Reading a predicted interface: a nanobody against a fungal cupin-domain protein

The surface in question is a broad, mostly greasy patch edged with polar groups. It belongs to a Cupin type-2 domain-containing protein from Verticillium longisporum (the chain used may be one domain of it). The binder is a nanobody, a single antibody domain that reaches its target through three loops, CDR1, CDR2 and CDR3. Structures and outcomes alike are computed, not measured: every verdict on binding below is a prediction drawn from a modelled interface. Both chains are numbered sequentially from their first residue.

Target sequence: MPLRGPVSVTAYKKSTAEIVQIGPMTGYIYEDGSHTDTRVGCATLEIPPGVKGPPMHWHRFHDELFFIVKGTVRFSTPEGDTDLQAGELMVVPPRAVHTFSNPSETEGAEFYMTATPGYYIDYFRMLGKITADRAKLTTAETEHLMALFGTYPPEVESEP

Starting nanobody: QVQLQESGGGLVQAGGSLRLSCAASGNTNSISAMGWYRQAPGKERELVASISWFGFTNYADSVKGRFTISRDNAKNTVYLQMNSLKPEDTAVYYCAAATGPSWFSVEIEESEYVYWGQGTQVTVSS

Predicted structure:
């Protein structure tokens, strides 16, 4: 039987965080949900100058909160672009089509993100492994892996 | 819609170099991969090189070590640097873009490329 009493707090430091390379971006994984019973995961993501994030996409299951730590992050939706600076926040609920980019050609950007529930941190790890191993995936395999983490391109208007 | 415009083709002597450019405009946030295809007279169109959003590249065996695909995201432009050109490289070169779920794919089927440029002629004389 699990204990019902208080649990311990966990501190994360960037200097010892798990690092994953996600295409051209660097992710620092802090909480992967293992201390939050999968309710919350969080990470930071560094976006080099001029780098675009992934293509437009939406998520079936989780919310994403993006708090800008440094520089400017451009969020793009079908309705248009919104540039956010350090101290500002974007909320992306399930099914919202979005992407992000660093619009500065000279300055890096960084956001802190929270995923609820936290299973999505494992998607970052999968992307890190794909990058590190240079995995030779077909489009069908890519689509399958994205769908396992509730992630779809805009052409998929109804989730399976 | 995505529109693709190639440039940089022309006539060059064997052993020479050319750099092709492909500028994308329109809904470029939907692009998951870009590539270069070529078609010589009487031959089927064939992949030359591709690059996914992740930056994964794929090359035809006949061009490995001589051609390099690269991308400038700020300009939504993909380049093909063609070195040590041979008469066999003579063809119309087409830029193509995919919008499906091929974000981190290496091998992307030709049918996944839904947007195509008009093509640019490359002629390599002996």
């Amino acid at each position: 039987m699990p204990l019902r009493g208080p649990v311990s707090v966990t501190a994360y430091k960037k200097s010892t965080a798990e690092i994953v390379q996600i295409g051209p971006m660097t992710g620092y994984i802090y909480e992967d949900g293992s201390h939050t019973d999968t309710r919350v995961g969080c990470a930071t993501l560094e976006i080099p100058p001029g780098v675009k994030g992934p293509p437009m996409h939406w998520h079936r299951f989780h919310d994403e909160l993006f708090f800008i730590v440094k520089g400017t992050v451009r969020f793009s939706t079908p309705e248009g672009d919104t540039d956010l600076q350090a101290g500002e926040l974007m909320v992306v609920p399930p099914r919202a089509v979005h992407t992000f980019s660093n619009p500065s050609e000279t300055e890096g950007a960084e956001f802190y993100m929270t995923a609820t529930p936290g299973y999505y941190i494992d998607y970052f790890r999968m992307l890190g492994k794909i990058t590190a191993d240079r995995a030779k995936l077909t489009t069908a395999e890519t689509e399958h892996l994205m769908a396992l983490f509730g992630t779809y391109p805009p052409e998929v208007e109804s989730e399976p | 819609q995505v529109q693709l415009q190639e440039s940089g083709g022309g006539l060059v002597q064997a052993g020479g170099s050319l750099r092709l450019s492909c500028a994308a405009s329109g809904n470029t946030n939907s692009i998951s991969a870009m590539g270069w295809y070529r078609q010589a007279p009487g031959k089927e169109r064939e992949l030359v090189a591709s690059i996914s959003w992740f930056g994964f590249t794929n090359y035809a065996d006949s061009v490995k070590g001589r051609f390099t695909i690269s991308r400038d995201n700020a300009k939504n432009t993909v380049y093909l640097q063609m070195n040590s050109l041979k008469p066999e490289d003579t063809a119309v070169y087409y830029c193509a873009a995919a919008t499906g779920p091929s974000w981190f794919s290496v091998e992307i089927e030709e049918s996944e490329y839904v947007y195509w440029g008009q093509g640019t002629q490359v002629t390599v004389s002996s």

On the target, two helical stretches, around Leu127 and Met146, supply much of the grease. The loop from Gly50 to His57 forms one edge, and the stretch from Arg134 to Thr139 runs beside the helices. In the starting model, the binder's CDR3 covers the helices with Phe104 and Trp103, CDR2 adds Trp53, Phe54 and Phe56, and CDR1 touches the edge near the target's Met56.

1. Is the variant with glycine in place of Ser105, in CDR3, predicted to be the better binder? Result: No, it is predicted to be worse, and the starting design remains the best design so far. Ser105 hydrogen-bonds to the target's Thr142 and to the backbone of its Thr138. Glycine keeps only faint contact with Ala135 and Leu137, and neighbouring Val106 loses its backbone hydrogen bond with Leu137. A likely reason is that glycine, having no side chain, leaves the loop more flexible.

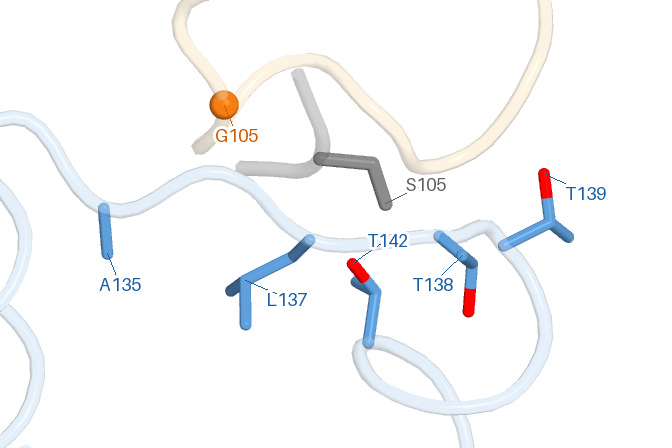
Glycine in place of the binder's Ser105 (old side chain gray, new one orange), near the target's Leu137, Thr138 and Thr142 (blue). Throughout, dashed lines are the polar contacts of just the one model drawn; only those that persist from model to model count as bonds in the text.

2. If aspartate took the place of Ser30, in CDR1, would binding to the target suffer? Result: No, it is predicted to hold steady, and the best design so far is unchanged. Ser30 only grazes the target's Pro55 and Met56, and so does aspartate. The new negative charge finds no partner on the target, which probably explains why it matters so little.

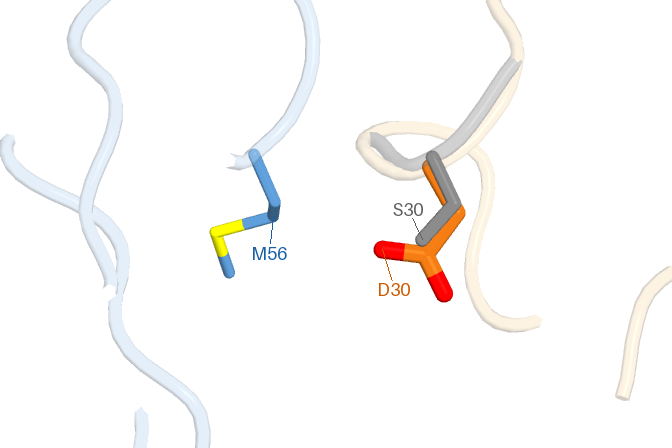
Aspartate in place of the binder's Ser30, beside the target's Met56.

3. I'm worried that leucine in place of Phe56, in CDR2, together with serine in place of Pro101, in CDR3, might wreck binding. Should I be? Result: No, the pair is predicted to improve it by a large margin, and both replacements are carried forward. The contact list alone doesn't show why. Leu56 merely grazes the target's Ile130 and Ala135, where Phe56 packed against Ile130 and Thr131. Ser101 keeps Glu143 but gives up Thr139 and Met146. Elsewhere, Phe104 gains Met126, and the backbone of the binder's Glu107 pairs with that of Leu137. The two replacements arrive together, so neither can claim the gain.

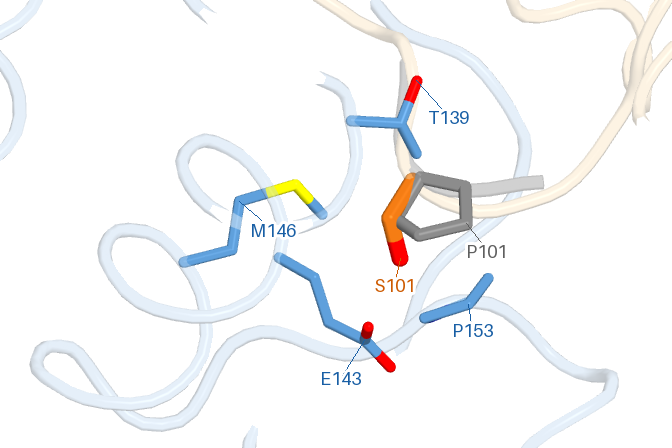
Serine in place of the binder's Pro101, near the target's Thr139, Glu143 and Met146.

4. Give me a call on leucine in place of Phe54, in CDR2: keep, cut or indifferent? Result: Keep; binding is predicted to improve, and Leu54 joins the best design so far. Phe54 lies against the target's Ile22, Gly23, Leu127 and Thr131, while leucine holds on to Ile22 alone. Fewer contacts with a better outcome is a puzzle the contacts don't solve. Leucine is still greasy, though, so it suits Ile22.

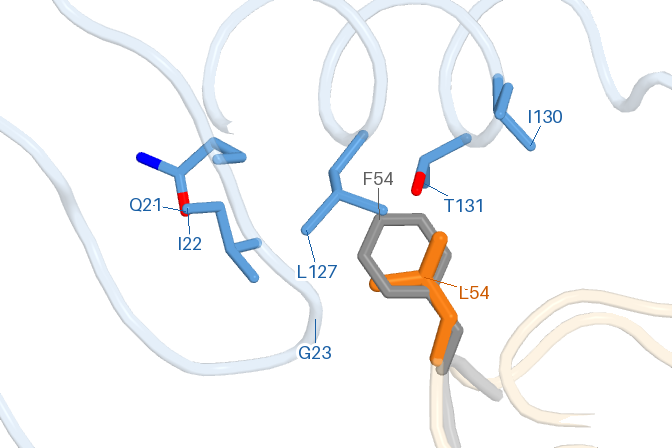
Leucine in place of the binder's Phe54, near the target's Ile22, Leu127 and Ile130.

5. Is the variant with alanine in place of Ser101, in CDR3, worse at binding the target than the best design so far? Result: No, the two are predicted to be equivalent, and Ser101 stays. Both side chains rest against the target's Glu143. Serine's hydroxyl makes no hydrogen bond there in the model, so removing it probably costs little.

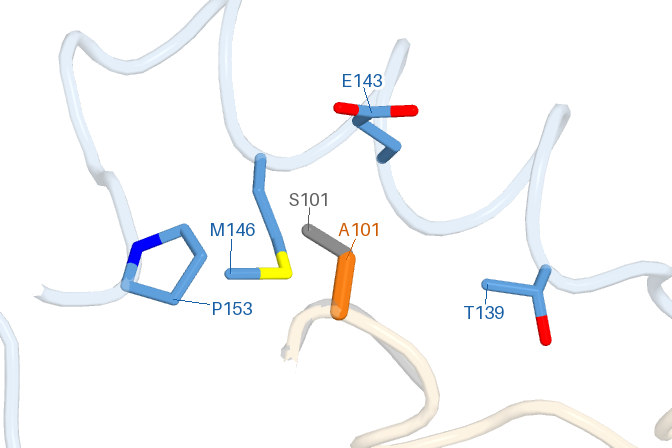
Alanine in place of the binder's Ser101, near the target's Thr139, Glu143 and Met146.

6. I'm curious whether leucine in place of Asn29, in CDR1, leaves the target bound more firmly than the best design so far does. Result: No, just as firmly, by prediction, so Asn29 stays. Asn29 hydrogen-bonds to the target's Lys52 and packs on Thr99. Leucine gives up both but packs on Met56, and the backbone hydrogen bond with Met56 survives. Greasy contact plausibly makes up for the lost polar one.

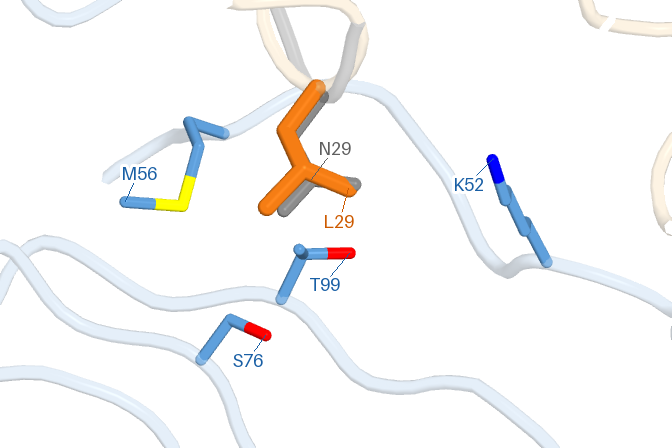
Leucine in place of the binder's Asn29, near the target's Lys52, Met56 and Thr99.

7. Is the variant with methionine in place of Ser105 and tyrosine in place of Glu112, both in CDR3, predicted to be the better binder? Result: No, it is predicted to be far worse, and neither replacement is kept. Ser105 hydrogen-bonds to the target's Thr139 and Thr142; methionine can only pack against them. Tyr112 swaps Glu112's hydrogen bond to Thr139 for one to Glu143. The binder's Val106 and Glu107 both lose their backbone hydrogen bonds with Leu137, so the bulkier side chains may be disturbing the loop. Which one does the harm can't be told.

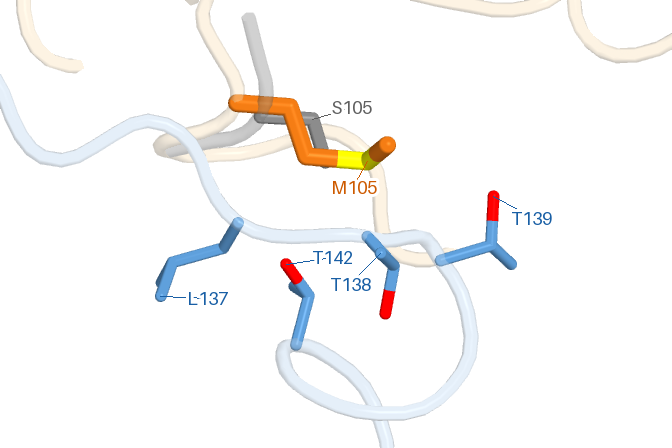
Methionine in place of the binder's Ser105, near the target's Leu137, Thr139 and Thr142.

8. If tyrosine replaced Ser101 and aspartate replaced Ser102, both in CDR3, would binding suffer? Result: No, it is predicted to hold steady, and the best design so far stands. Tyr101 spreads from Glu143 onto the target's Met146, Tyr152, Pro153 and Val156, and Asp102 adds a hydrogen bond to Thr139. Against that, Ser105 and Glu112 each lose a hydrogen bond to Thr139. Gains and losses may simply cancel.

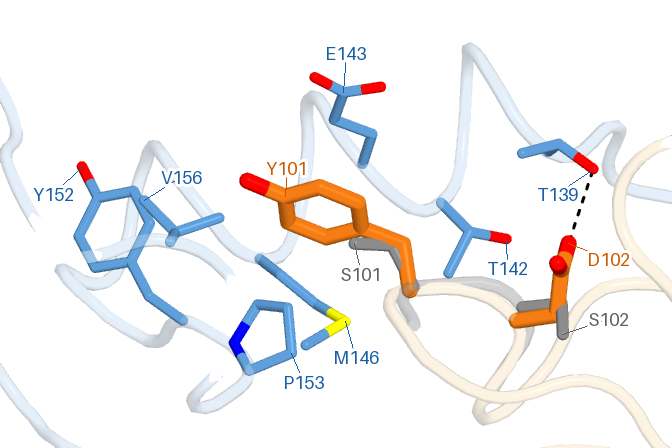
Tyrosine in place of the binder's Ser101 and aspartate in place of Ser102, near the target's Thr139, Glu143, Met146 and Tyr152.

9. I'm worried that tyrosine in place of Gly100 and tryptophan in place of Ser102, both in CDR3, might wreck binding. Should I be? Result: Yes, binding is predicted to worsen greatly, and both are dropped. Yet the new contacts look generous: Tyr100 packs on the target's Thr139 and hydrogen-bonds to Glu143, while Trp102 covers Thr142, Met146, Tyr152 and Pro153. In exchange, Ser101 leaves Glu143 and Ser105 loses Thr139. Two large rings side by side may crowd the loop, but the pair can't be separated.

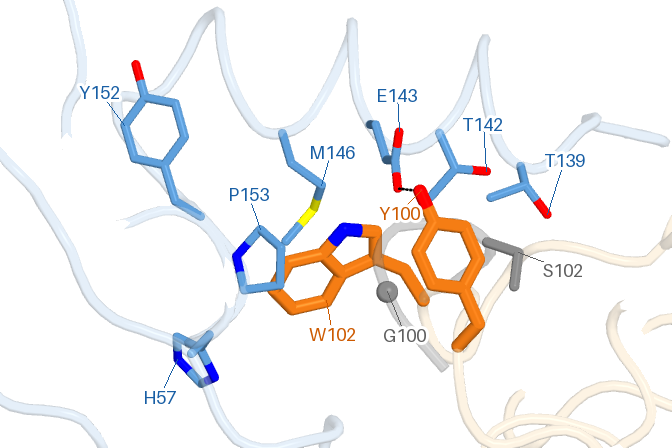
Tyrosine in place of the binder's Gly100 and tryptophan in place of Ser102, near the target's Thr139, Glu143, Met146 and Pro153.

10. Give me a call on threonine in place of Ser101, in CDR3: keep, cut or indifferent? Result: Indifferent; binding is predicted to be flat, and serine stays. Threonine holds Glu143 and adds the target's Met146 and Pro153. Its one extra methyl group is a small change, and the added contact seems to buy nothing.

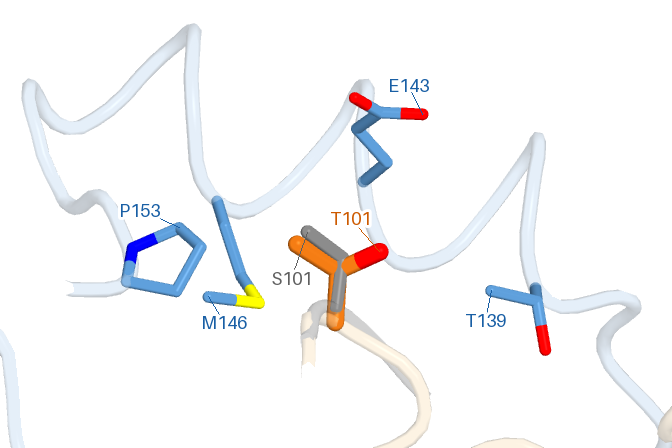
Threonine in place of the binder's Ser101, near the target's Glu143, Met146 and Pro153.

11. Is the variant with isoleucine in place of Leu54, in CDR2, worse at binding the target than the best design so far? Result: No, it is predicted to be equivalent, and Leu54 stays. Isoleucine keeps the target's Ile22 and adds Leu127. The two side chains are equal in size and equally greasy, which probably explains the tie.

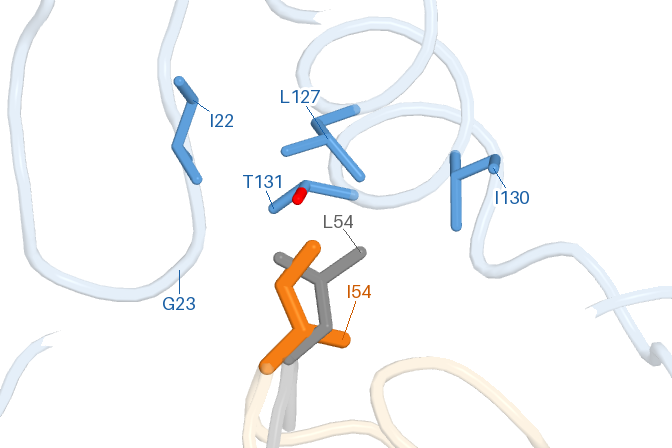
Isoleucine in place of the binder's Leu54, near the target's Ile22, Leu127 and Ile130.

12. Does leucine in place of Asn29, in CDR1, combined with alanine in place of Ser105, in CDR3, leave the target bound more firmly than the best design so far does? Result: No, just as firmly, by prediction, and neither is adopted. Leu29 again trades Lys52 and Thr99 for packing on the target's Met56. Ala105 loses the hydrogen bonds to Thr139 and Thr142 but still packs on Thr139. Serine's hydroxyl therefore seems dispensable, at least alongside Leu29.

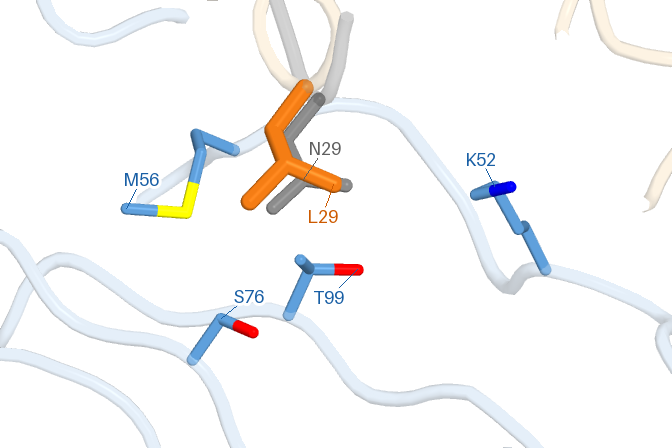
Leucine in place of the binder's Asn29, near the target's Lys52, Met56 and Thr99.

13. Is the variant with phenylalanine in place of Leu54, in CDR2, and valine in place of Ser105, in CDR3, predicted to be the better binder? Result: No, it is predicted to be far worse, and the best design so far is unchanged. Phe54 packs on the target's Ile22, Gly23 and Pro24, and Val105 turns to Leu137. The whole modelled pose shifts, and CDR1 loses its hydrogen bonds to Lys52 and Met56. That shift blurs any account of blame between the two.

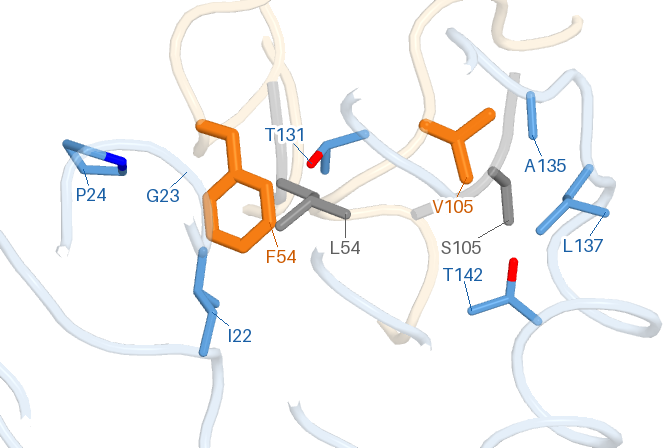
Phenylalanine in place of the binder's Leu54 and valine in place of Ser105, near the target's Ile22, Pro24, Leu137 and Thr142.

14. If valine replaced Leu56, in CDR2, and glycine replaced Ser105, in CDR3, would binding to the target suffer? Result: Yes, it is predicted to suffer badly, and both are rejected. Val56 packs on the target's Arg134, where Leu56 only skims that area. Gly105 keeps a hydrogen bond to Thr142 through its backbone, but the serine side chain's bonds to Thr139 and Thr142 are gone. Glycine's flexibility may contribute, though this pair doesn't apportion the loss.

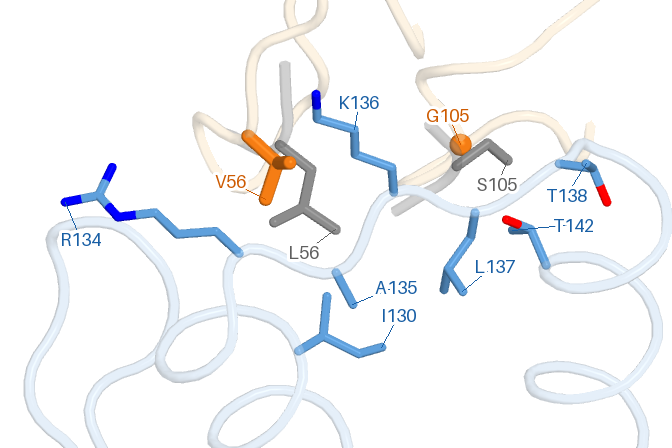
Valine in place of the binder's Leu56 and glycine in place of Ser105, near the target's Arg134, Leu137 and Thr142.

15. I'm worried that leucine in place of Phe104 and proline in place of Ser105, both in CDR3, might wreck binding. Should I be? Result: Yes, binding is predicted to worsen greatly, and neither goes forward. Phe104 sits among the target's Met126, Leu127, Ile130, Leu137, Thr142, Leu145 and Met146; leucine loses Met126, Ile130 and Leu137. Pro105 makes no hydrogen bond and only skims the target. The smaller greasy side chain probably fills the pocket less well, but proline's share is unknown.

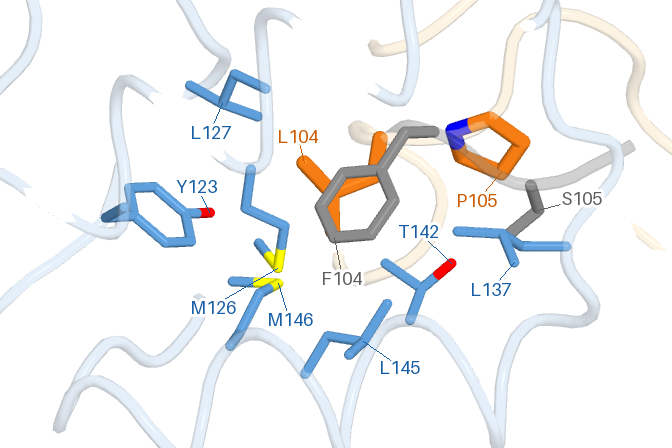
Leucine in place of the binder's Phe104 and proline in place of Ser105, near the target's Met126, Leu127, Leu137 and Met146.

16. Give me a call on valine in place of Leu56, in CDR2, by itself: keep, cut or indifferent? Result: Cut; binding is predicted to worsen, and Leu56 stays. Both side chains only graze the target, with valine near Ile130 and Ala135 but no longer Thr131 or Arg134. Asn29 also loses its hydrogen bond to Lys52. Valine's shorter reach may matter, though such light contacts explain little.

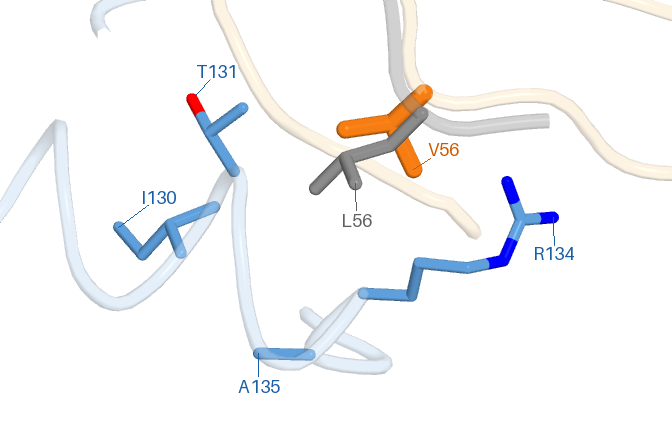
Valine in place of the binder's Leu56, near the target's Ile130, Thr131, Arg134 and Ala135.

17. Is the variant with leucine in place of Phe104, in CDR3, with nothing else altered, worse at binding the target than the best design so far? Result: Yes, it is predicted to be far worse, so Phe104 stays. Leucine keeps the target's Leu127, Leu137 and Thr142 but loses Met126, Ile130, Leu145 and Met146. The aromatic ring's greater greasy surface likely accounts for much of the difference.

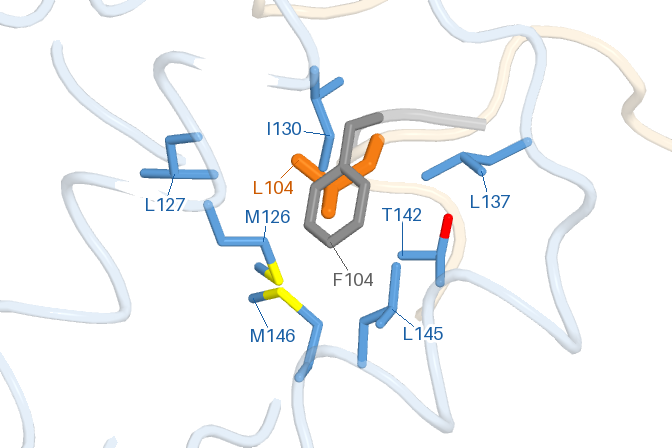
Leucine in place of the binder's Phe104, near the target's Met126, Ile130, Leu145 and Met146.

The overall best design carries three replacements: leucine in place of Phe54, leucine in place of Phe56, and serine in place of Pro101. It is predicted to bind far better than the starting nanobody.

Final nanobody: QVQLQESGGGLVQAGGSLRLSCAASGNTNSISAMGWYRQAPGKERELVASISWLGLTNYADSVKGRFTISRDNAKNTVYLQMNSLKPEDTAVYYCAAATGSSWFSVEIEESEYVYWGQGTQVTVSS

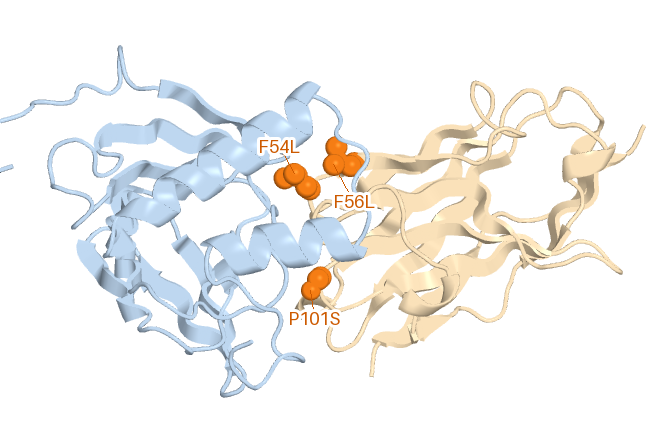
The whole final complex, with the target in pale blue, the binder in pale orange and the side chains that differ from the start as orange spheres.

What does this target want from a binder? Above all, the predictions favor a large aromatic side chain at position 104, buried among the target's Met126, Leu127, Ile130, Leu145 and Met146; leucine there is costly even alone. Trp103 lies against Pro54, Pro55 and Met146 throughout the final interface, but it is never varied, so its importance is only presumed.

In CDR2, the predictions favor a mid-sized greasy side chain at position 54, where leucine and isoleucine tie and leucine beats phenylalanine. Leucine also suits position 56: valine is worse, while the gain over phenylalanine came with a second replacement.

Position 105 favors something small but not glycine. Serine works, and alanine holds level when paired with Leu29. Methionine, valine and proline appear only in poor pairs, so they are suspects rather than proven faults.

Position 101 is forgiving: serine, alanine and threonine tie, as does tyrosine alongside Asp102. Positions 29 and 30 tolerate change too. Bulky rings at 100 and 102 together are best avoided, and so is a tyrosine at 112 combined with methionine at 105. The broader lesson is that more contacts don't guarantee a better prediction: filling the greasy pocket well matters more than touching more of the surface.